# Antibody contacts with the molybdopterin synthase sulfur carrier subunit

A phenylalanine stands out among the small residues that end the C-terminal tail of the target, the molybdopterin synthase sulfur carrier subunit from Pseudomonadota. An antibody Fv is modelled against this tail and the adjoining strands and loops. Every structure and binding outcome here is computed, and none is measured.

Target: MMRILFFGPVADRVKMRETQVEFNAGMTLHDVIARLGVQHPGAFSIVSFIAVNQVQIHDRQMVLNDNDEIAFMAKFSGG

Starting Fv: VH: QVQLVESGPGLVQPSQSLSITCTVSGFSGTIKSLHWVRQSPGKGLEWLGVILEEGYSLYNAAFISRLSITKDNSKSQVFFKMNSLQPNDTAVYYCDRSSGVDIGLDYWGQGTLVTVSA VL: DVLMTQSPLSLPVSLGDQASISCRSSQTLLDDDGNNGLEWYLQKPGQSPKLLIYKGSNRYYGVPDRFSGSGSGTDFTLKISRVEAEDLGVYYCFQATNGVRTFGGGTKLEIK

This is the structural model for those sequences.
Amino acid sequence: MMRILFFGPVADRVKMRETQVEFNAGMTLHDVIARLGVQHPGAFSIVSFIAVNQVQIHDRQMVLNDNDEIAFMAKFSGG
Amino acid sequence: QVQLVESGPGLVQPSQSLSITCTVSGFSGTIKSLHWVRQSPGKGLEWLGVILEEGYSLYNAAFISRLSITKDNSKSQVFFKMNSLQPNDTAVYYCDRSSGVDIGLDYWGQGTLVTVSA
Amino acid sequence: DVLMTQSPLSLPVSLGDQASISCRSSQTLLDDDGNNGLEWYLQKPGQSPKLLIYKGSNRYYGVPDRFSGSGSGTDFTLKISRVEAEDLGVYYCFQATNGVRTFGGGTKLEIK
Repeated sequence: MMRILFFGPVADRVKMRETQVEFNAGMTLHDVIARLGVQHPGAFSIVSFIAVNQVQIHDRQMVLNDNDEIAFMAKFSGG
Repeated sequence: QVQLVESGPGLVQPSQSLSITCTVSGFSGTIKSLHWVRQSPGKGLEWLGVILEEGYSLYNAAFISRLSITKDNSKSQVFFKMNSLQPNDTAVYYCDRSSGVDIGLDYWGQGTLVTVSA
Repeated sequence: DVLMTQSPLSLPVSLGDQASISCRSSQTLLDDDGNNGLEWYLQKPGQSPKLLIYKGSNRYYGVPDRFSGSGSGTDFTLKISRVEAEDLGVYYCFQATNGVRTFGGGTKLEIK
């Protein structure tokens, strides 16, 4: 399982702060974004910042690992 | 008026841990996103990480293995802890804040010099 | 990491001159909203850095209008139309769009 976190306006639109996504070998960040974006299109339209294990990631083809933590955010102060 | 004050140890022995406290005053409510930056002669200015209003911390990948940023809203304090210091970690350490989402780092502490003995 | 390259490293001027400082990033700083996450800071001797420009071209509160930022994507410029003594110090560009935030190496504005 992977841990999914939502912050700020993204969390407000998803109406939750945390969920889980089942991990499958070869799964990429793009796969997680696509699944959650279909479920929450209004929330994912304002996502401007994505972190994997507390580091900002730009490469959506990044291969994920089991128990990875993925955070979705809109802009934050200073960013 | 928002003010930031860093309080650190000054001198640290090699391989020891560094703890710096940033005290934020002149605001009410939860601490907004607060950044840490250091400045050294060899590396200039380096961004180290940020703690968000919600308490989630993001790190410079080069420091994530030895850096922890936490806070206590009831004390208006943010805590910077870095392990395994070496002489090249000698720098002035700053805490920094922004007053808005689209504005840069408009509030800087005066900085605290941390020297790691050779 | 996004590499931020400033030029020149040192810029000697006479008071009243125009000054121009360049900053180039290794990746675009244009975000999905069409804003550039590029900031300019001035550090005077013995002081903390101070914000001058955000979003590439927006002057921060209290910054004189002789300071202007321009550029987009990867190429940015800070101009000072008439240098005053209080403008002397080290100027840094900083990117906040991509990954680990990074500073440029600095440009020292000093008297000839």

Numbering is sequential along each chain. Antibody residues are marked heavy or light, and unmarked residues belong to the target. Each variant is made from, and compared with, the working design, the best one so far.

## CDR-H3 and the tail

The heavy L105V variant is predicted to bind the target more avidly than the starting design. Neither side chain at this CDR-H3 position holds a steady target contact. Elsewhere, light G99 loses its backbone hydrogen bond to Q56 and light R101 leaves F76, so the contacts do not explain the gain. This variant becomes the working design.

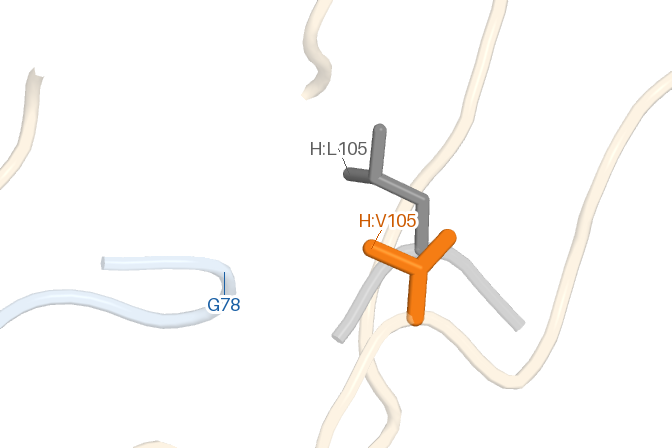
Heavy L105V near target G78, with the old side chain in gray, the new one in orange and the target in blue. Here and below, any dashes link polar atoms that lie close in one sampled model; the discussion ignores those that don't recur across predictions.

Heavy S33T/V101I with light D33L/N98E is expected to be neutral for binding. Light E98 in CDR-L3 hydrogen bonds to H58, which the asparagine only brushed. Heavy I101 in CDR-H3 keeps K75 but loses F76, light L33 gives up a faint contact with K75, and heavy T33 grazes the tail as serine did. Gains and losses may cancel, and the working design stands.

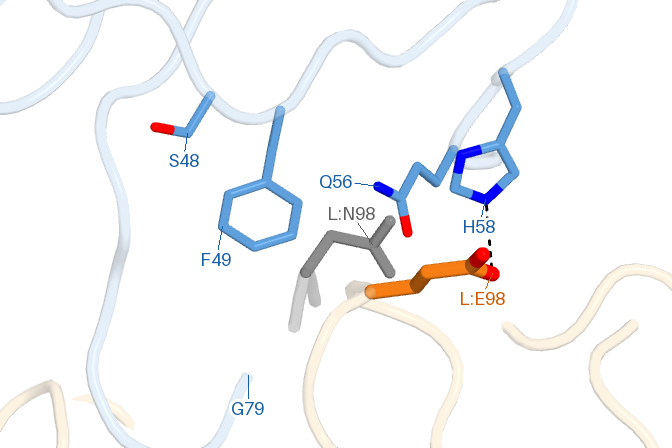
Light N98E beside target F49, Q56 and H58.

## CDR-H2 and its surroundings

Heavy L52G/S57D/L58E with light D31N is predicted to render the binder far less potent. The variant cannot be placed reliably, so its contacts are unknown. In the working design, both CDR-H2 leucines lie against M73 and F76, the heavy S57 backbone bonds to Q54, and light D31 forms a salt bridge with K75. Removing nonpolar bulk, adding acids beside a hydrophobic patch and neutralizing the aspartate could each contribute. The changes are dropped.

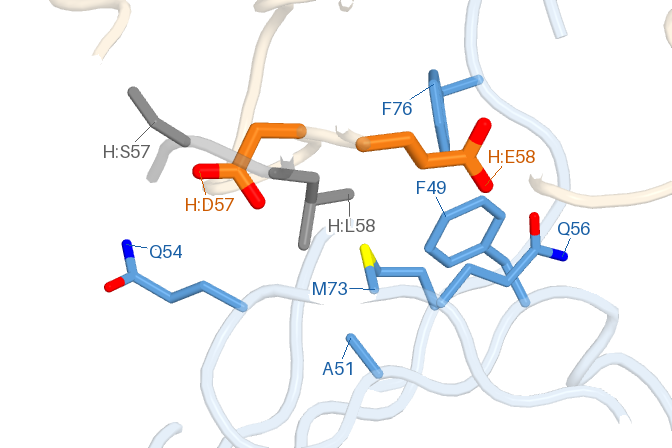
Heavy L58E/S57D laid onto the earlier pose, near target F49, Q54, M73 and F76.

Our model suggests that heavy Y56I with light V100T/R101N severely hinders recognition. Heavy Y56 in CDR-H2 spans L5, F7, Q54, E69 and A71 and hydrogen bonds to E69, whereas the shorter, hydroxyl-free isoleucine retains only F7. In CDR-L3, the hydrogen bonds from light V100 to Q56 and from light R101 to the G78 backbone also disappear. New bonds from heavy S33 and heavy H35 to the tail apparently cannot compensate, and the variant is set aside.

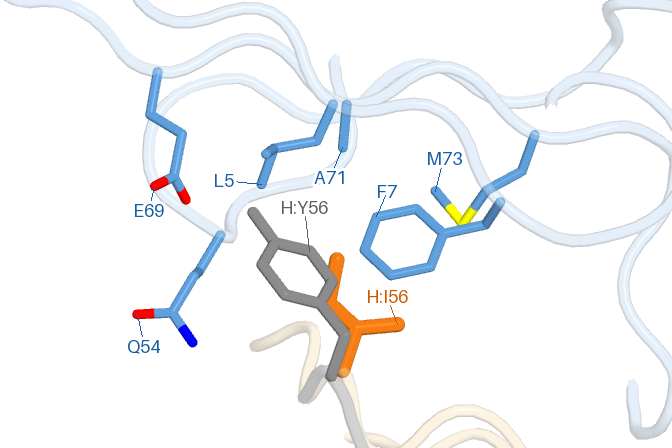
Heavy Y56I facing target L5, F7, Q54, E69 and A71.

The heavy S33T/S57L/V101Y variant is expected to bind far less avidly than the working design. Heavy L57 lacks the backbone hydrogen bond to Q54, and heavy Y101 keeps K75 but trades F76 for S77. CDR-H2 also loses contacts with M73, F7 and Q54. The bulkier side chains may displace the loop, although neither is tested alone. None of the changes is kept.

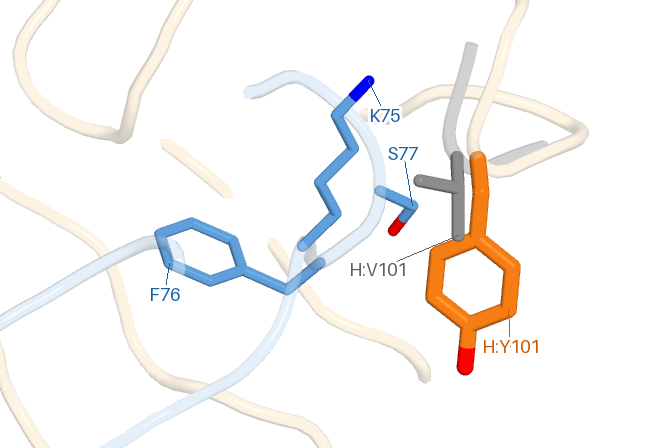
Heavy V101Y beside target K75, F76 and S77.

Heavy L58G is predicted to be highly detrimental to binding. The leucine nestles among F49, Q54, M73 and F76, while glycine merely skims F49 and Q56. Heavy Y56 gains A51 but loses E69, and framework residue heavy I64 parts from Q54. This single change suggests that the leucine both fills a hydrophobic patch and positions its neighbours, and the leucine is retained.

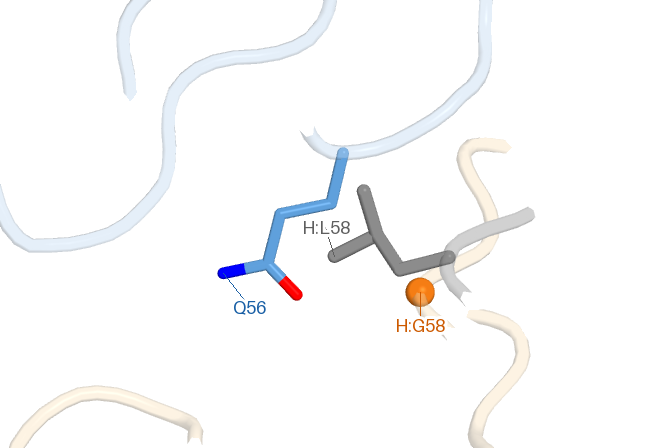
Heavy L58G near target Q56, with the old binder laid onto the new pose.

## CDR-L3 and the neighbouring heavy loops

Light A96S is predicted to leave the binder about as potent as before. Alanine at this CDR-L3 position only grazes G79, and serine grazes G78 and G79, while heavy L58 loses F49. The added hydroxyl finds no target partner, which may explain the indifference. The working design is unchanged.

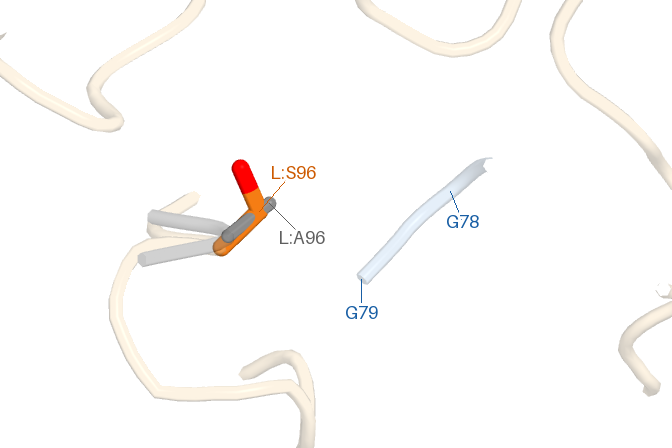
Light A96S near target G78 and G79.

Our model suggests that heavy L58Q/Y59L with light A96H/T97Y greatly hinders recognition. No dependable complex emerges. Polar glutamine replaces the leucine at the hydrophobic patch, and the variant also replaces heavy Y59, which rests against Q54 and pairs with its backbone. The light changes add bulk where there was little or no target contact. The cause cannot be isolated, and all are discarded.

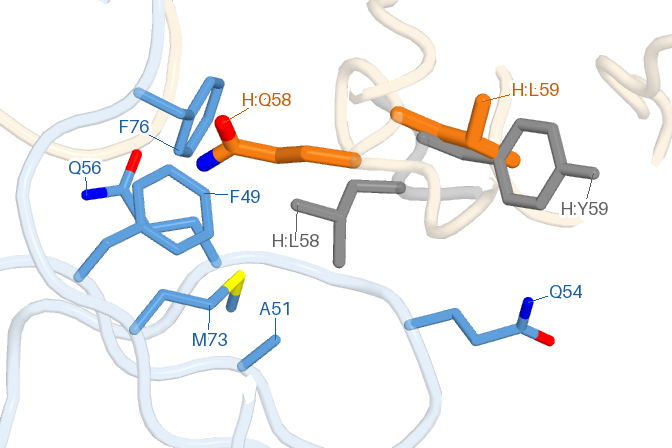
Heavy L58Q/Y59L laid onto the earlier pose, near target F49, Q54, M73 and F76.

The heavy S33P/S57A/S98A plus light N98R variant is predicted to bind more avidly than the working design. Heavy P33 in CDR-H1 presses against F76, which serine only brushed. Heavy A57 preserves the backbone bond to Q54, heavy A98 stays against S77, and light R98 makes only glancing contact with Q56 and H58. Proline's nonpolar ring suits a phenylalanine neighbour, but the credit belongs to the set, which is carried forward.

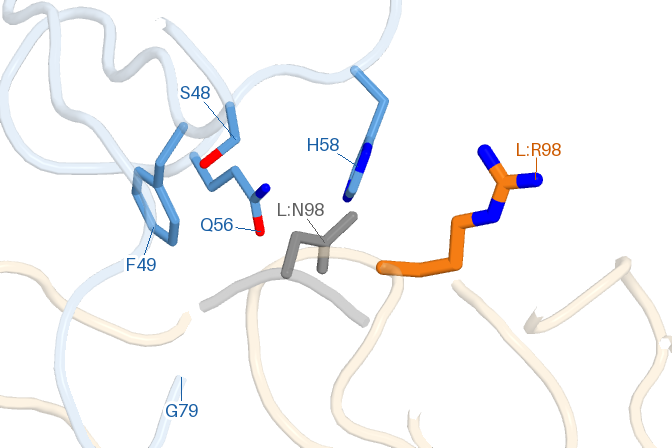
Light N98R beside target F49, Q56 and H58.

## The surfaces around M73 and F76

Heavy L52Y/G100A with light A96P is computed to be very detrimental to binding. Heavy Y52 keeps M73 and F76, reaches F49 and G79, and hydrogen bonds to the G79 backbone. Heavy A100 gains a backbone bond to S77, while light P96 loses alanine's faint contacts. However, heavy H35 releases S77 and G78, and heavy V50 leaves F76. The new contacts may come at the cost of unseating the tail, and the changes are not adopted.

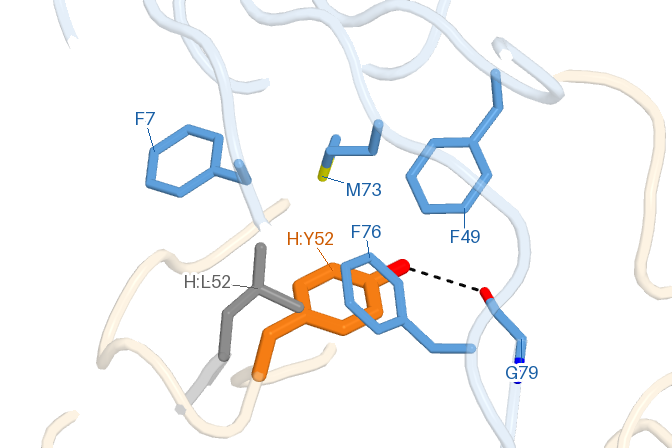
Heavy L52Y among target F49, M73, F76 and G79.

Heavy L52S/Y56H/G100I is expected to render the binder much less potent. The model gives no trustworthy placement. Serine offers little nonpolar surface to M73 and F76, histidine may not span the tyrosine's reach from L5 to E69, and isoleucine could crowd the tail where glycine lay close to S77 and G78. These explanations remain inferences, and the working design stays.

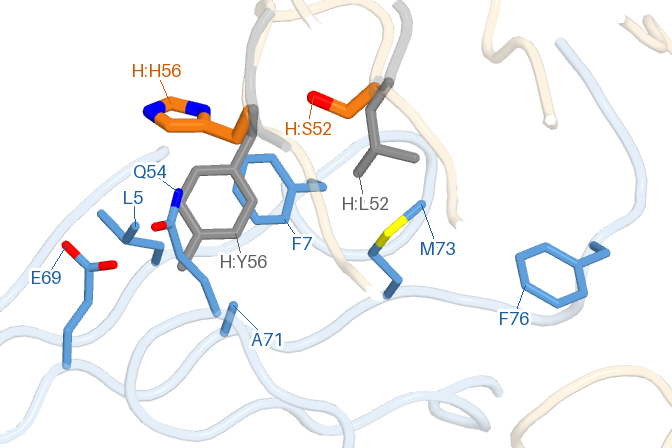
Heavy Y56H/L52S with target L5, F7, E69, M73 and F76.

Our model suggests that light R101F hinders recognition. The arginine's hydrogen bond to the G78 backbone gives way to aromatic contacts with F49 and F76, and light G99 gains backbone bonds to Q56 and H58. Meanwhile, heavy H35 loses its bond to S77 and heavy V101 loses F76. In this setting the ring may disturb the heavy chain's hold on the tail, and the change is not kept.

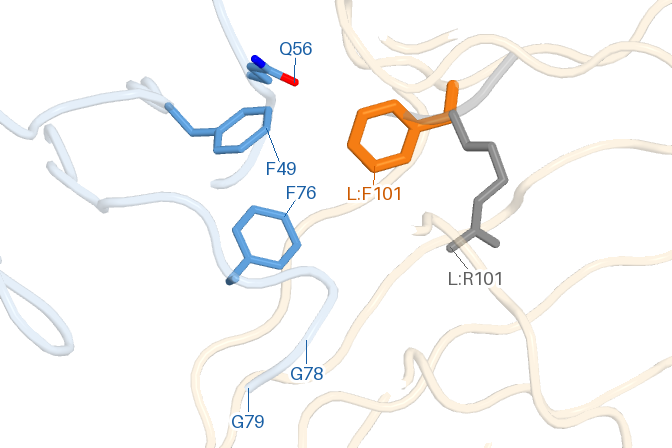
Light R101F near target F49, F76 and G78.

The heavy L52I/Y56W/L58F variant is predicted to bind much less avidly than the working design. Heavy I52 adds F7 to the leucine's contacts. Heavy W56 keeps L5, F7 and E69 but loses Q54, A71 and the hydrogen bond to E69. Heavy F58 spreads toward F7, A51 and A71 and abandons F76. Hydrophobicity alone therefore seems insufficient without the matching shape, and the variant is dropped.

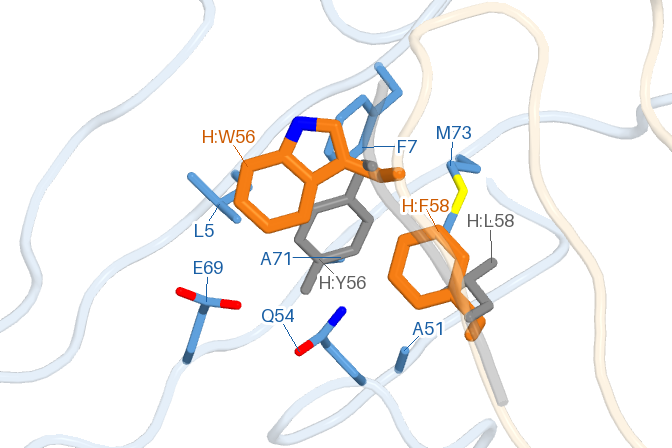
Heavy L58F/Y56W against target F7, A51, Q54, E69 and A71.

## The terminal glycines

Heavy V105F with light V100P/R101F is expected to be beneficial for binding. Heavy F105 reaches G78, which valine did not, and light F101 lies against G79 instead of bonding to G78. Light P100 gives up contact with F49 and the backbone bond to Q56, but light G99 now bonds to Q56 and H58, and light R98 settles against H58. Flat rings can approach glycine closely, and here the bond from heavy H35 to S77 survives. Since light R101F alone is unfavorable, its effect appears to depend on its partners. This variant becomes the working design.

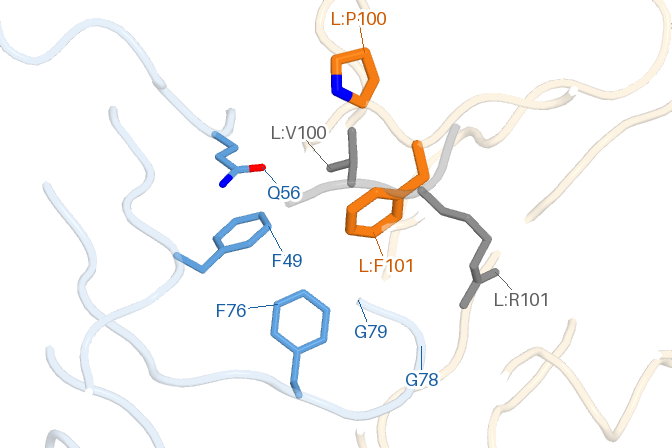
Light R101F/V100P near target F49, Q56, G78 and G79.

Heavy A98N/F105L with light A96S/R98N is predicted to render the binder less potent. Heavy N98 stays against S77 and adds hydrogen bonds to the backbones of F76 and G78, and light N98 keeps H58. However, heavy L105 and light S96 make no steady target contact, heavy H35 loses S77 and G78, and light F101 loses G79. Despite new contacts from heavy K32 and heavy P33, the tail seems less well held, and the changes are discarded.

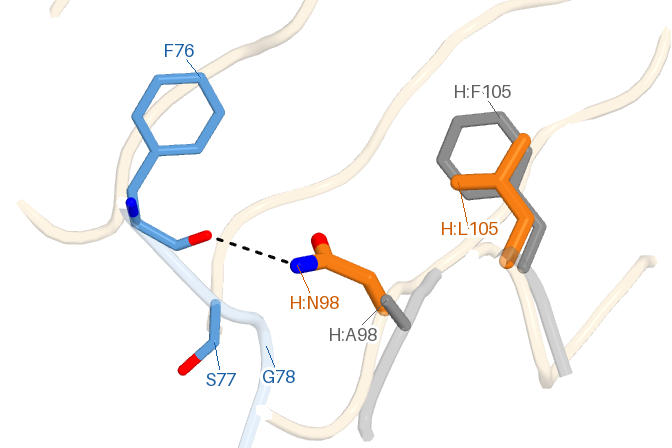
Heavy A98N/F105L beside target F76, S77 and G78.

## The resulting design

The best design carries heavy S33P/S57A/S98A/L105F and light N98R/V100P/R101F. Its interface is modelled with confidence, and it is predicted to bind far better than the starting Fv.

Final Fv: VH: QVQLVESGPGLVQPSQSLSITCTVSGFSGTIKPLHWVRQSPGKGLEWLGVILEEGYALYNAAFISRLSITKDNSKSQVFFKMNSLQPNDTAVYYCDRASGVDIGFDYWGQGTLVTVSA VL: DVLMTQSPLSLPVSLGDQASISCRSSQTLLDDDGNNGLEWYLQKPGQSPKLLIYKGSNRYYGVPDRFSGSGSGTDFTLKISRVEAEDLGVYYCFQATRGPFTFGGGTKLEIK

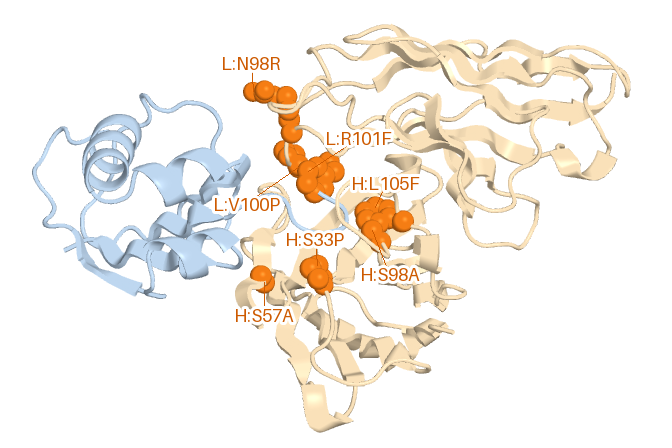
The final complex, with the target in pale blue, the binder in pale orange and side chains that differ from the start as orange spheres.

## What the target asks of a binder

The predictions favor a closely fitted CDR-H2. Leucines at heavy 52 and 58 cover M73 and F76, and tyrosine at heavy 56 lies across the strands and hydrogen bonds to E69. A small residue at heavy 57 accommodates the backbone bond to Q54, alongside that of heavy Y59. Of these side chains, only heavy L58 is tested in isolation.

Along the tail, the favored design has heavy V50 and heavy V101 against F76, heavy A98 against S77, and acidic heavy D102 and light D31 paired with K75. Heavy H35 bonds to the S77 backbone, and every variant seen to lose that bond fares worse. Phenylalanines at heavy 105 and light 101 meet the terminal glycines and are favored together with light P100.

The predictions argue against shrinking, polarizing or enlarging the CDR-H2 side chains at heavy 52, 56 and 58, and against adding contacts that displace the existing hold on the tail.